# Changes to a minibinder against the SUKH-4 immunity protein

The target is the SUKH-4 immunity protein from Deinococcus peraridilitoris.

Target sequence: MHEGEFVRQLRQVTPSVHDLVSRGLSAELASEVIRGYSIHPKSRIVASGMQDPLVRLIENYDLSNFHLADVTFPKEVECGRWGCVVGHYAGDDLVRRASDGSVFLMELGTTGHALYECAESGDKFLDALLRSAQFFGRSLASDQLEARRMVRECTALAGGERYARFYNSLIGCSSLELN

Starting binder sequence: RDEEDRDMRRDFGRIEEAAEDLAEAAGDDVPQVVADLAYLLRLARGRPQLALEARGNRRERVAGVLRRIRDIAEDFADRHEAFRDLADAIDDFL

All structures and outcomes here come from computational prediction, and none has been measured.

## Glu53Tyr

In predicted binding, the Glu53Tyr variant falls far short of the starting design, which remains the working design. Glu53, on the binder's second helix, forms a salt bridge with target Arg165. With tyrosine, the binder cannot be placed reliably, so a poor fit for the rigid ring is only a possible explanation.

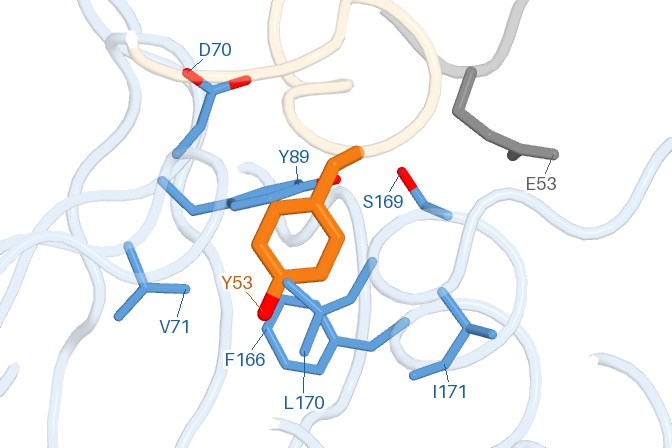
Glu53Tyr laid onto the earlier pose, with the old side chain gray, the new one orange, and target residues including Asp70, Tyr89 and Phe166 blue. Throughout, dashed lines are the polar contacts of just the one model drawn; the description keeps to bonds found in a majority of the models.

## Leu43Met

With Leu43Met, predicted binding holds. Leu43, on the binder's second helix, rests against target Ala69. Methionine keeps that contact and also reaches target Phe136, without evident benefit. Either nonpolar side chain seems to suit the spot, and the working design keeps leucine.

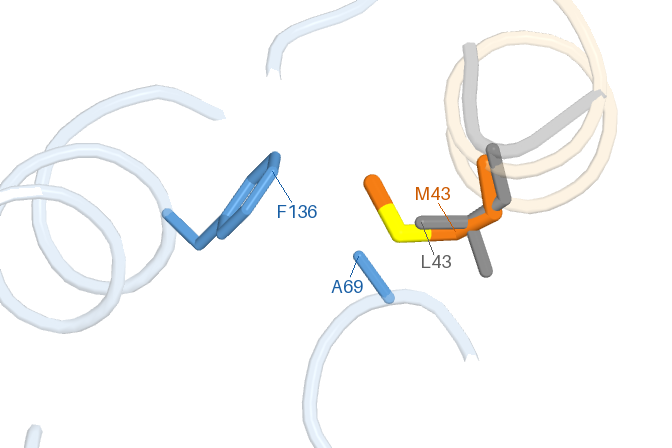
Leu43Met with target Ala69 and Phe136.

## Leu50Asn

Introduced into the binder, Leu50Asn lowers the predicted affinity. This second-helix leucine lies against target Tyr89, Leu115 and Tyr116, and its backbone hydrogen-bonds to Tyr116. Asparagine keeps the backbone bond and adds hydrogen bonds to target Tyr116 and Ser169, but loses the packing with Tyr89 and Leu115. The new polar bonds apparently cannot make up for leaving a hydrophobic patch less covered. Leucine stays.

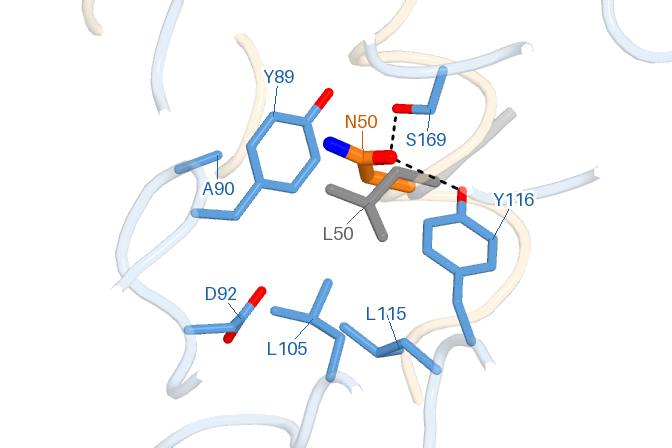
Leu50Asn with target Tyr89, Leu115, Tyr116 and Ser169.

## Gln32Glu

The Gln32Glu variant is predicted to associate with the target about as readily as the working design. Early in the binder's second helix, both side chains lean on target Ser26, suggesting that the contact is indifferent to the added charge. The change is not kept.

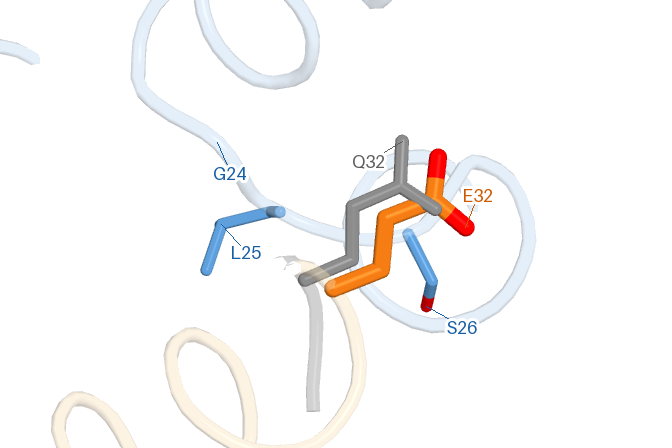
Gln32Glu with target Gly24, Leu25 and Ser26.

## Arg47Gly and Leu50Met

Against the target, the variant with Arg47Gly and Leu50Met is predicted to perform worse than the working design. Arg47, on the binder's second helix, forms a salt bridge with target Asp70 and touches Ala90, whereas glycine makes no lasting contact. Binder Met50 still covers the hydrophobic patch but lacks the backbone hydrogen bond to target Tyr116. Either loss could matter, as could glycine's tendency to loosen helices. Both changes are dropped.

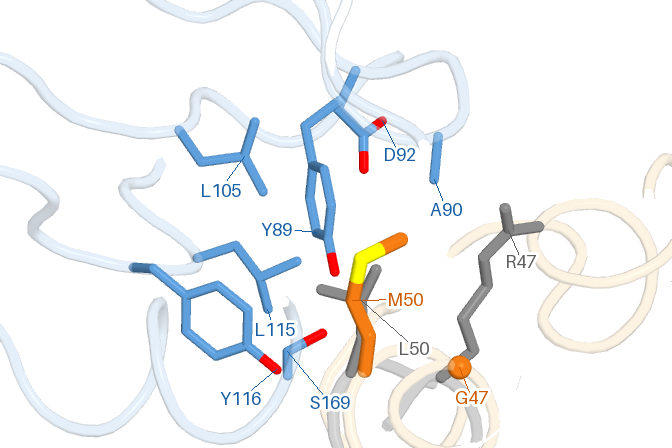
Leu50Met and Arg47Gly with target Tyr89, Ala90, Leu115 and Tyr116.

## Ala38Phe

For Ala38Phe, computed affinity is similar to that of the working design. Neither residue at this second-helix position engages the target consistently, so the larger side chain seems to add nothing. Alanine stays.

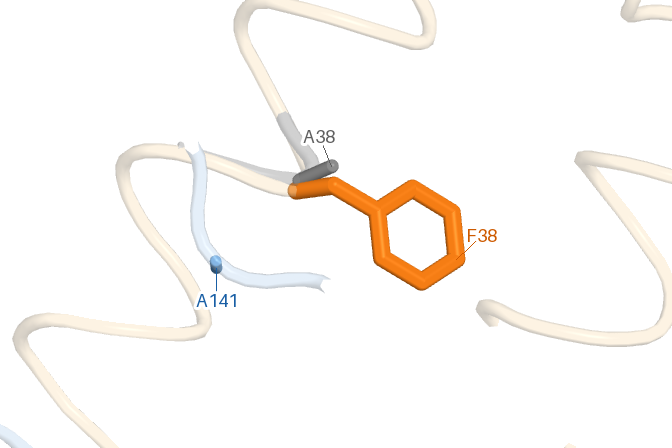
Ala38Phe with target Ala141.

## Arg55Pro and Gly56Glu

The variant with Arg55Pro and Gly56Glu greatly underperforms the working design in predicted binding. Both original residues sit in a binder loop and hydrogen-bond through their backbones to target Glu107, with Arg55 also resting against target His113. The variant has no dependable modelled position and is discarded. Proline lacks a backbone NH, and glutamate restricts the loop while bringing negative charge toward Glu107, so either might disrupt the arrangement.

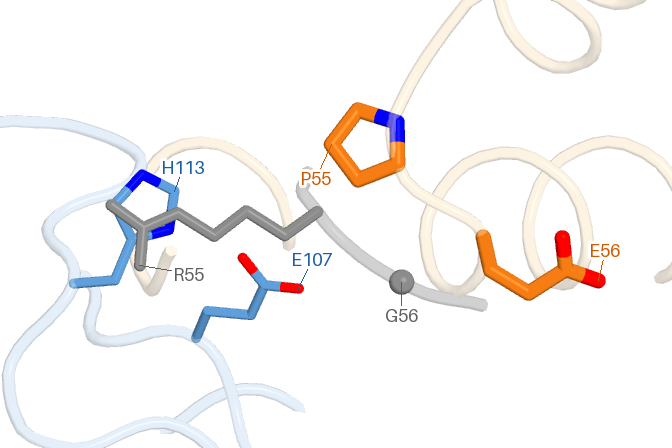
Arg55Pro and Gly56Glu laid onto the earlier pose, with target Glu107 and His113.

## Arg61Met and Arg68Lys

With Arg61Met and Arg68Lys, both on the binder's third helix, predicted binding worsens sharply. Arg61 forms salt bridges with target Asp92 and Glu107, while methionine only grazes target Ala90 and Asp92. Binder Gly56 also loses its bond to Glu107. Because Lys68 preserves the salt bridge to target Glu32, the missing charge at position 61 is the likelier cause, though it is not tested alone. Both arginines stay.

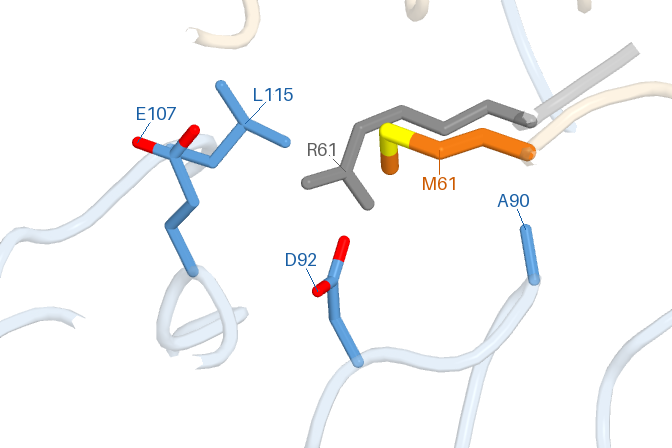
Arg61Met with target Ala90, Asp92, Glu107 and Leu115.

## Val30His and Glu53Arg

Introduced together, Val30His and Glu53Arg improve the predicted affinity, and both enter the working design. Binder position 30, in a loop, makes no lasting target contact before or after. Arg53 gives up glutamate's salt bridge and sits near the like charge of target Arg165, but it hydrogen-bonds to the backbone of target Leu115 and lies along Leu115 and Tyr116. Its long, flexible side chain plausibly gains more than the repulsion costs, although a contribution from His30 cannot be excluded.

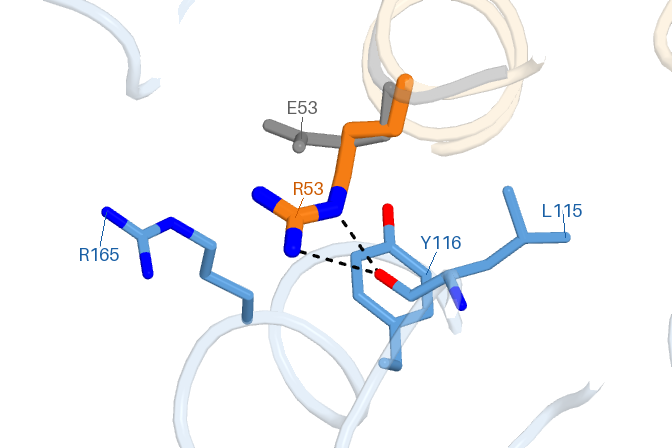
Glu53Arg with target Leu115, Tyr116 and Arg165.

## Arg79Glu

The Arg79Glu variant is expected to bind about as readily as the working design. This third-helix position is away from the interface, which probably explains why reversing its charge matters little. The change is not carried forward.

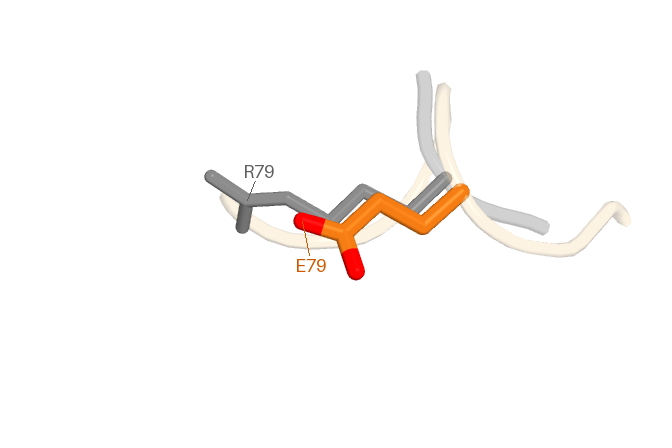
Arg79Glu, with no target residue close enough to be drawn.

## Asp36Asn and Arg47Trp

The variant with Asp36Asn and Arg47Trp is predicted to perform far worse than the working design. Asp36, on the binder's second helix, hydrogen-bonds to the backbone and side chain of target Ser26. Binder Arg47 pairs with target Asp70 and here also hydrogen-bonds to target Tyr89 and the Ala69 backbone. The variant yields no trustworthy complex and is set aside. Losing either charge, or accommodating tryptophan's bulk, could be responsible.

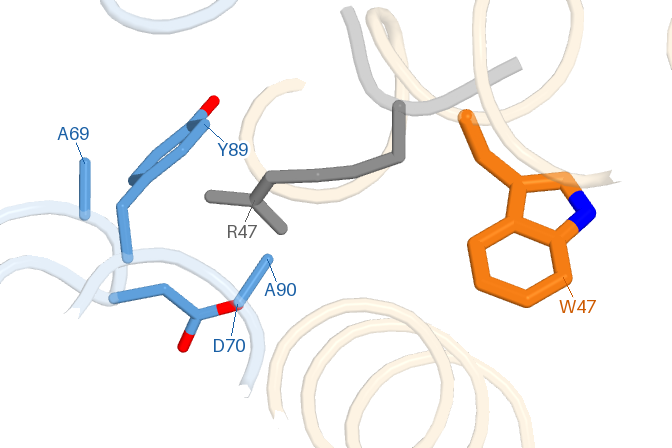
Arg47Trp laid onto the earlier pose, with target Ala69, Asp70, Tyr89 and Ala90.

## Gln49Phe and Arg53Glu

For Gln49Phe with Arg53Glu, computed affinity is lower than that of the working design. Gln49, on the binder's second helix, only brushes the target, while phenylalanine settles against target Ser174 and Ser175. Binder Glu53 regains the salt bridge to target Arg165 but loses its contacts with Leu115. The result fits a preference for arginine at position 53, though phenylalanine may share the blame. Neither change is kept.

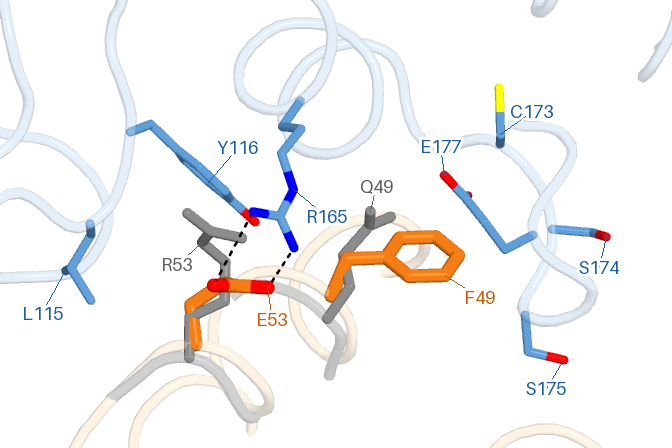
Gln49Phe and Arg53Glu with target Leu115, Tyr116, Arg165, Ser174 and Ser175.

## Ala54Ser

The Ala54Ser variant's predicted binding parallels that of the working design. Either residue in this binder loop only skims target Glu107 and Leu115, and the added hydroxyl finds no hydrogen-bond partner on the target. Alanine stays.

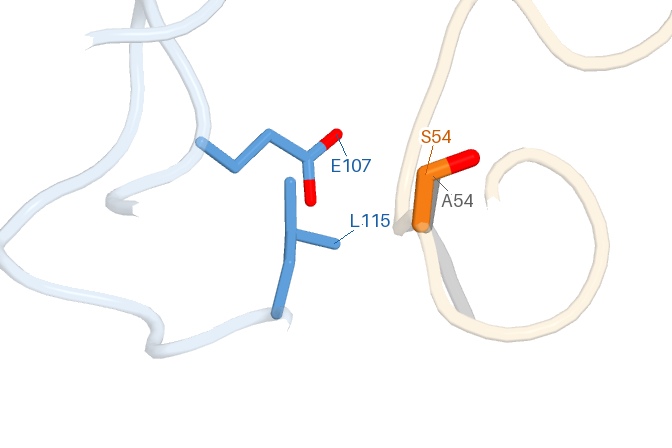
Ala54Ser with target Glu107 and Leu115.

## Pro31Tyr and Leu40Met

With Pro31Tyr and Leu40Met, predicted binding worsens greatly. On the binder's second helix, Pro31 has only a glancing contact with target Gly24, as Leu40 does with target Leu29. The variant's placement is uncertain, and such light contacts do not explain so large a loss. Both changes are dropped.

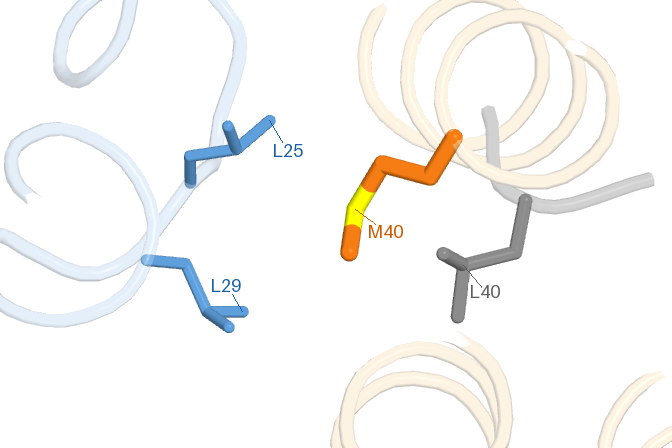
Leu40Met with target Leu25 and Leu29.

## Pro48Phe

Introduced into the binder, Pro48Phe improves the predicted affinity and joins the working design. Neither residue makes a lasting target contact, but the neighbors shift. Binder Arg42 gains packing against target Ile171 and Gly172, and binder Arg45 hydrogen-bonds to the Gly172 backbone, while binder Tyr39 loses touch with target Leu25. The benefit is probably indirect: removing a proline may let the second helix settle differently against the target.

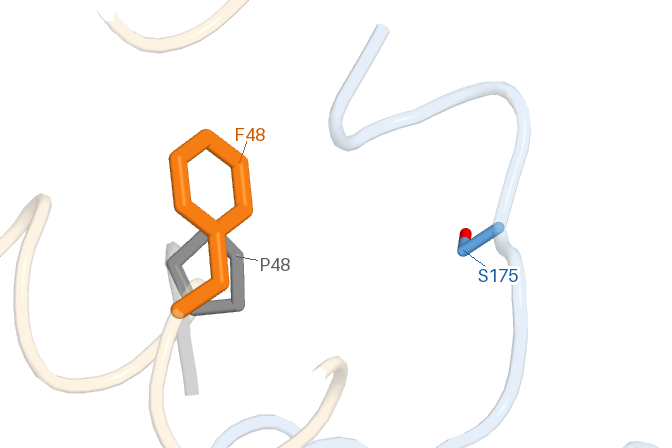
Pro48Phe with target Ser175.

## Arg42Tyr and Arg61Lys

The variant with Arg42Tyr and Arg61Lys is predicted to associate less readily than the working design. Binder Tyr42 still meets target Ile171 and Gly172, but hydrogen-bonds to the target backbone at Leu170 instead of Ser139, and binder Arg45 loses its hold on target Gly172 and Ser174. Binder Lys61 pairs with target Asp92 alone, whereas arginine's broader charged group also reaches Glu107. Either change could explain the decline, and neither is kept.

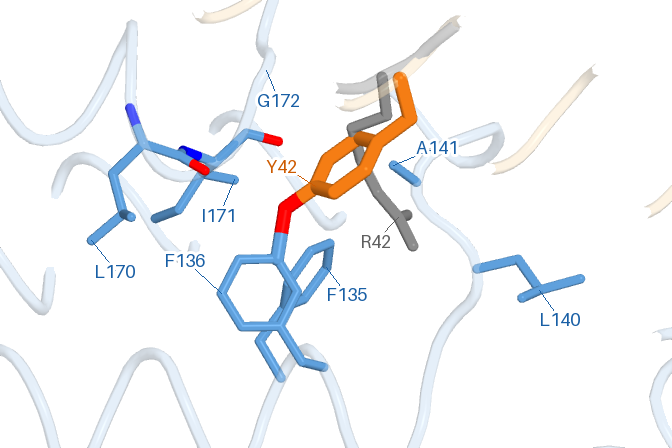
Arg42Tyr with target Phe136, Ala141, Leu170, Ile171 and Gly172.

## Leu50Phe and Arg53Asp

Against the target, the variant with Leu50Phe and Arg53Asp is predicted to perform worse than the working design. Binder Phe50 extends to target Ala90, Asp92 and Leu105 but loses the backbone hydrogen bond to Tyr116. Binder Asp53 pairs with target Arg165 and bonds to Tyr116, yet no longer reaches Leu115. The gains apparently do not offset the losses, though the two changes cannot be judged separately. Both are dropped.

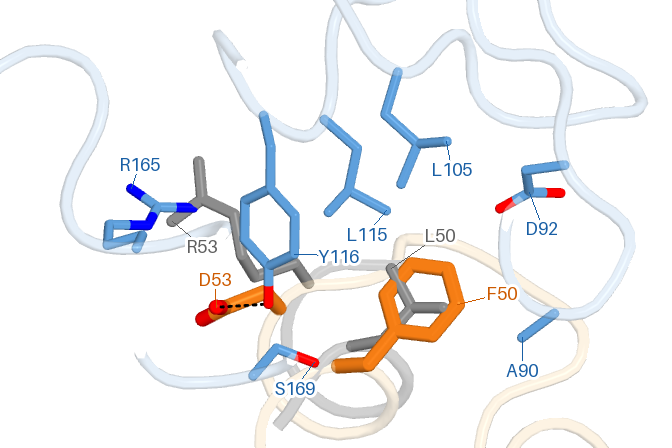
Leu50Phe and Arg53Asp with target Leu105, Leu115, Tyr116 and Arg165.

## The design with Val30His, Pro48Phe and Glu53Arg

The best design overall carries Val30His, Pro48Phe and Glu53Arg. It is predicted to bind far better than the starting design, and its interface is modelled with confidence.

Final sequence: RDEEDRDMRRDFGRIEEAAEDLAEAAGDDHPQVVADLAYLLRLARGRFQLALRARGNRRERVAGVLRRIRDIAEDFADRHEAFRDLADAIDDFL

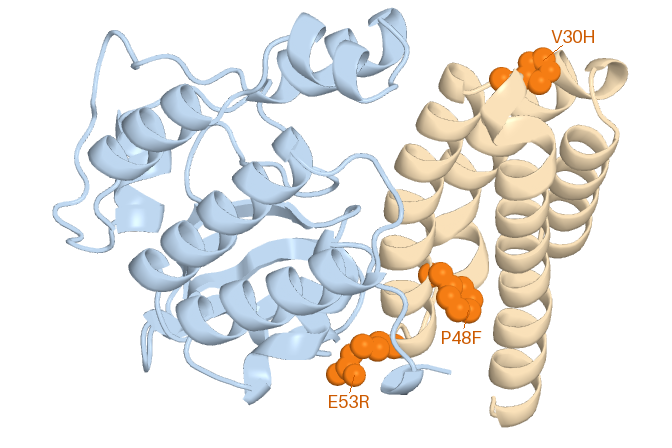
The final complex, with the target pale blue, the binder pale orange, and the Val30His, Pro48Phe and Glu53Arg side chains as orange spheres.

## What the target wants from a binder

The predictions favor an interface carried by the binder's second helix, with leucine at position 50 covering target Tyr89, Leu115 and Tyr116. Arginine appears preferable to an acid at position 53, though that comparison always involves a second change. Phenylalanine is favored over proline at position 48, seemingly because it helps binder Arg42 and Arg45 engage the target around Gly172.

Around this core, the favored design pairs arginines with the target's acids: binder Arg47 with Asp70, Arg61 with both Asp92 and Glu107, and Arg68 with Glu32. It also keeps binder Asp36 bonded to target Ser26, binder Tyr39 against target Leu29 and Val33, and the loop backbone at positions 55 and 56 bonded to target Glu107. Support for these comes from modelled contacts and paired changes only.

The predictions argue against asparagine at position 50 and tyrosine at 53, and more tentatively against replacing binder Asp36, Arg42, Arg47, Arg55, Gly56 or Arg61, or combining Pro31Tyr with Leu40Met. The changes tried at positions 32, 38, 43, 54 and 79 are tolerated but bring no predicted gain.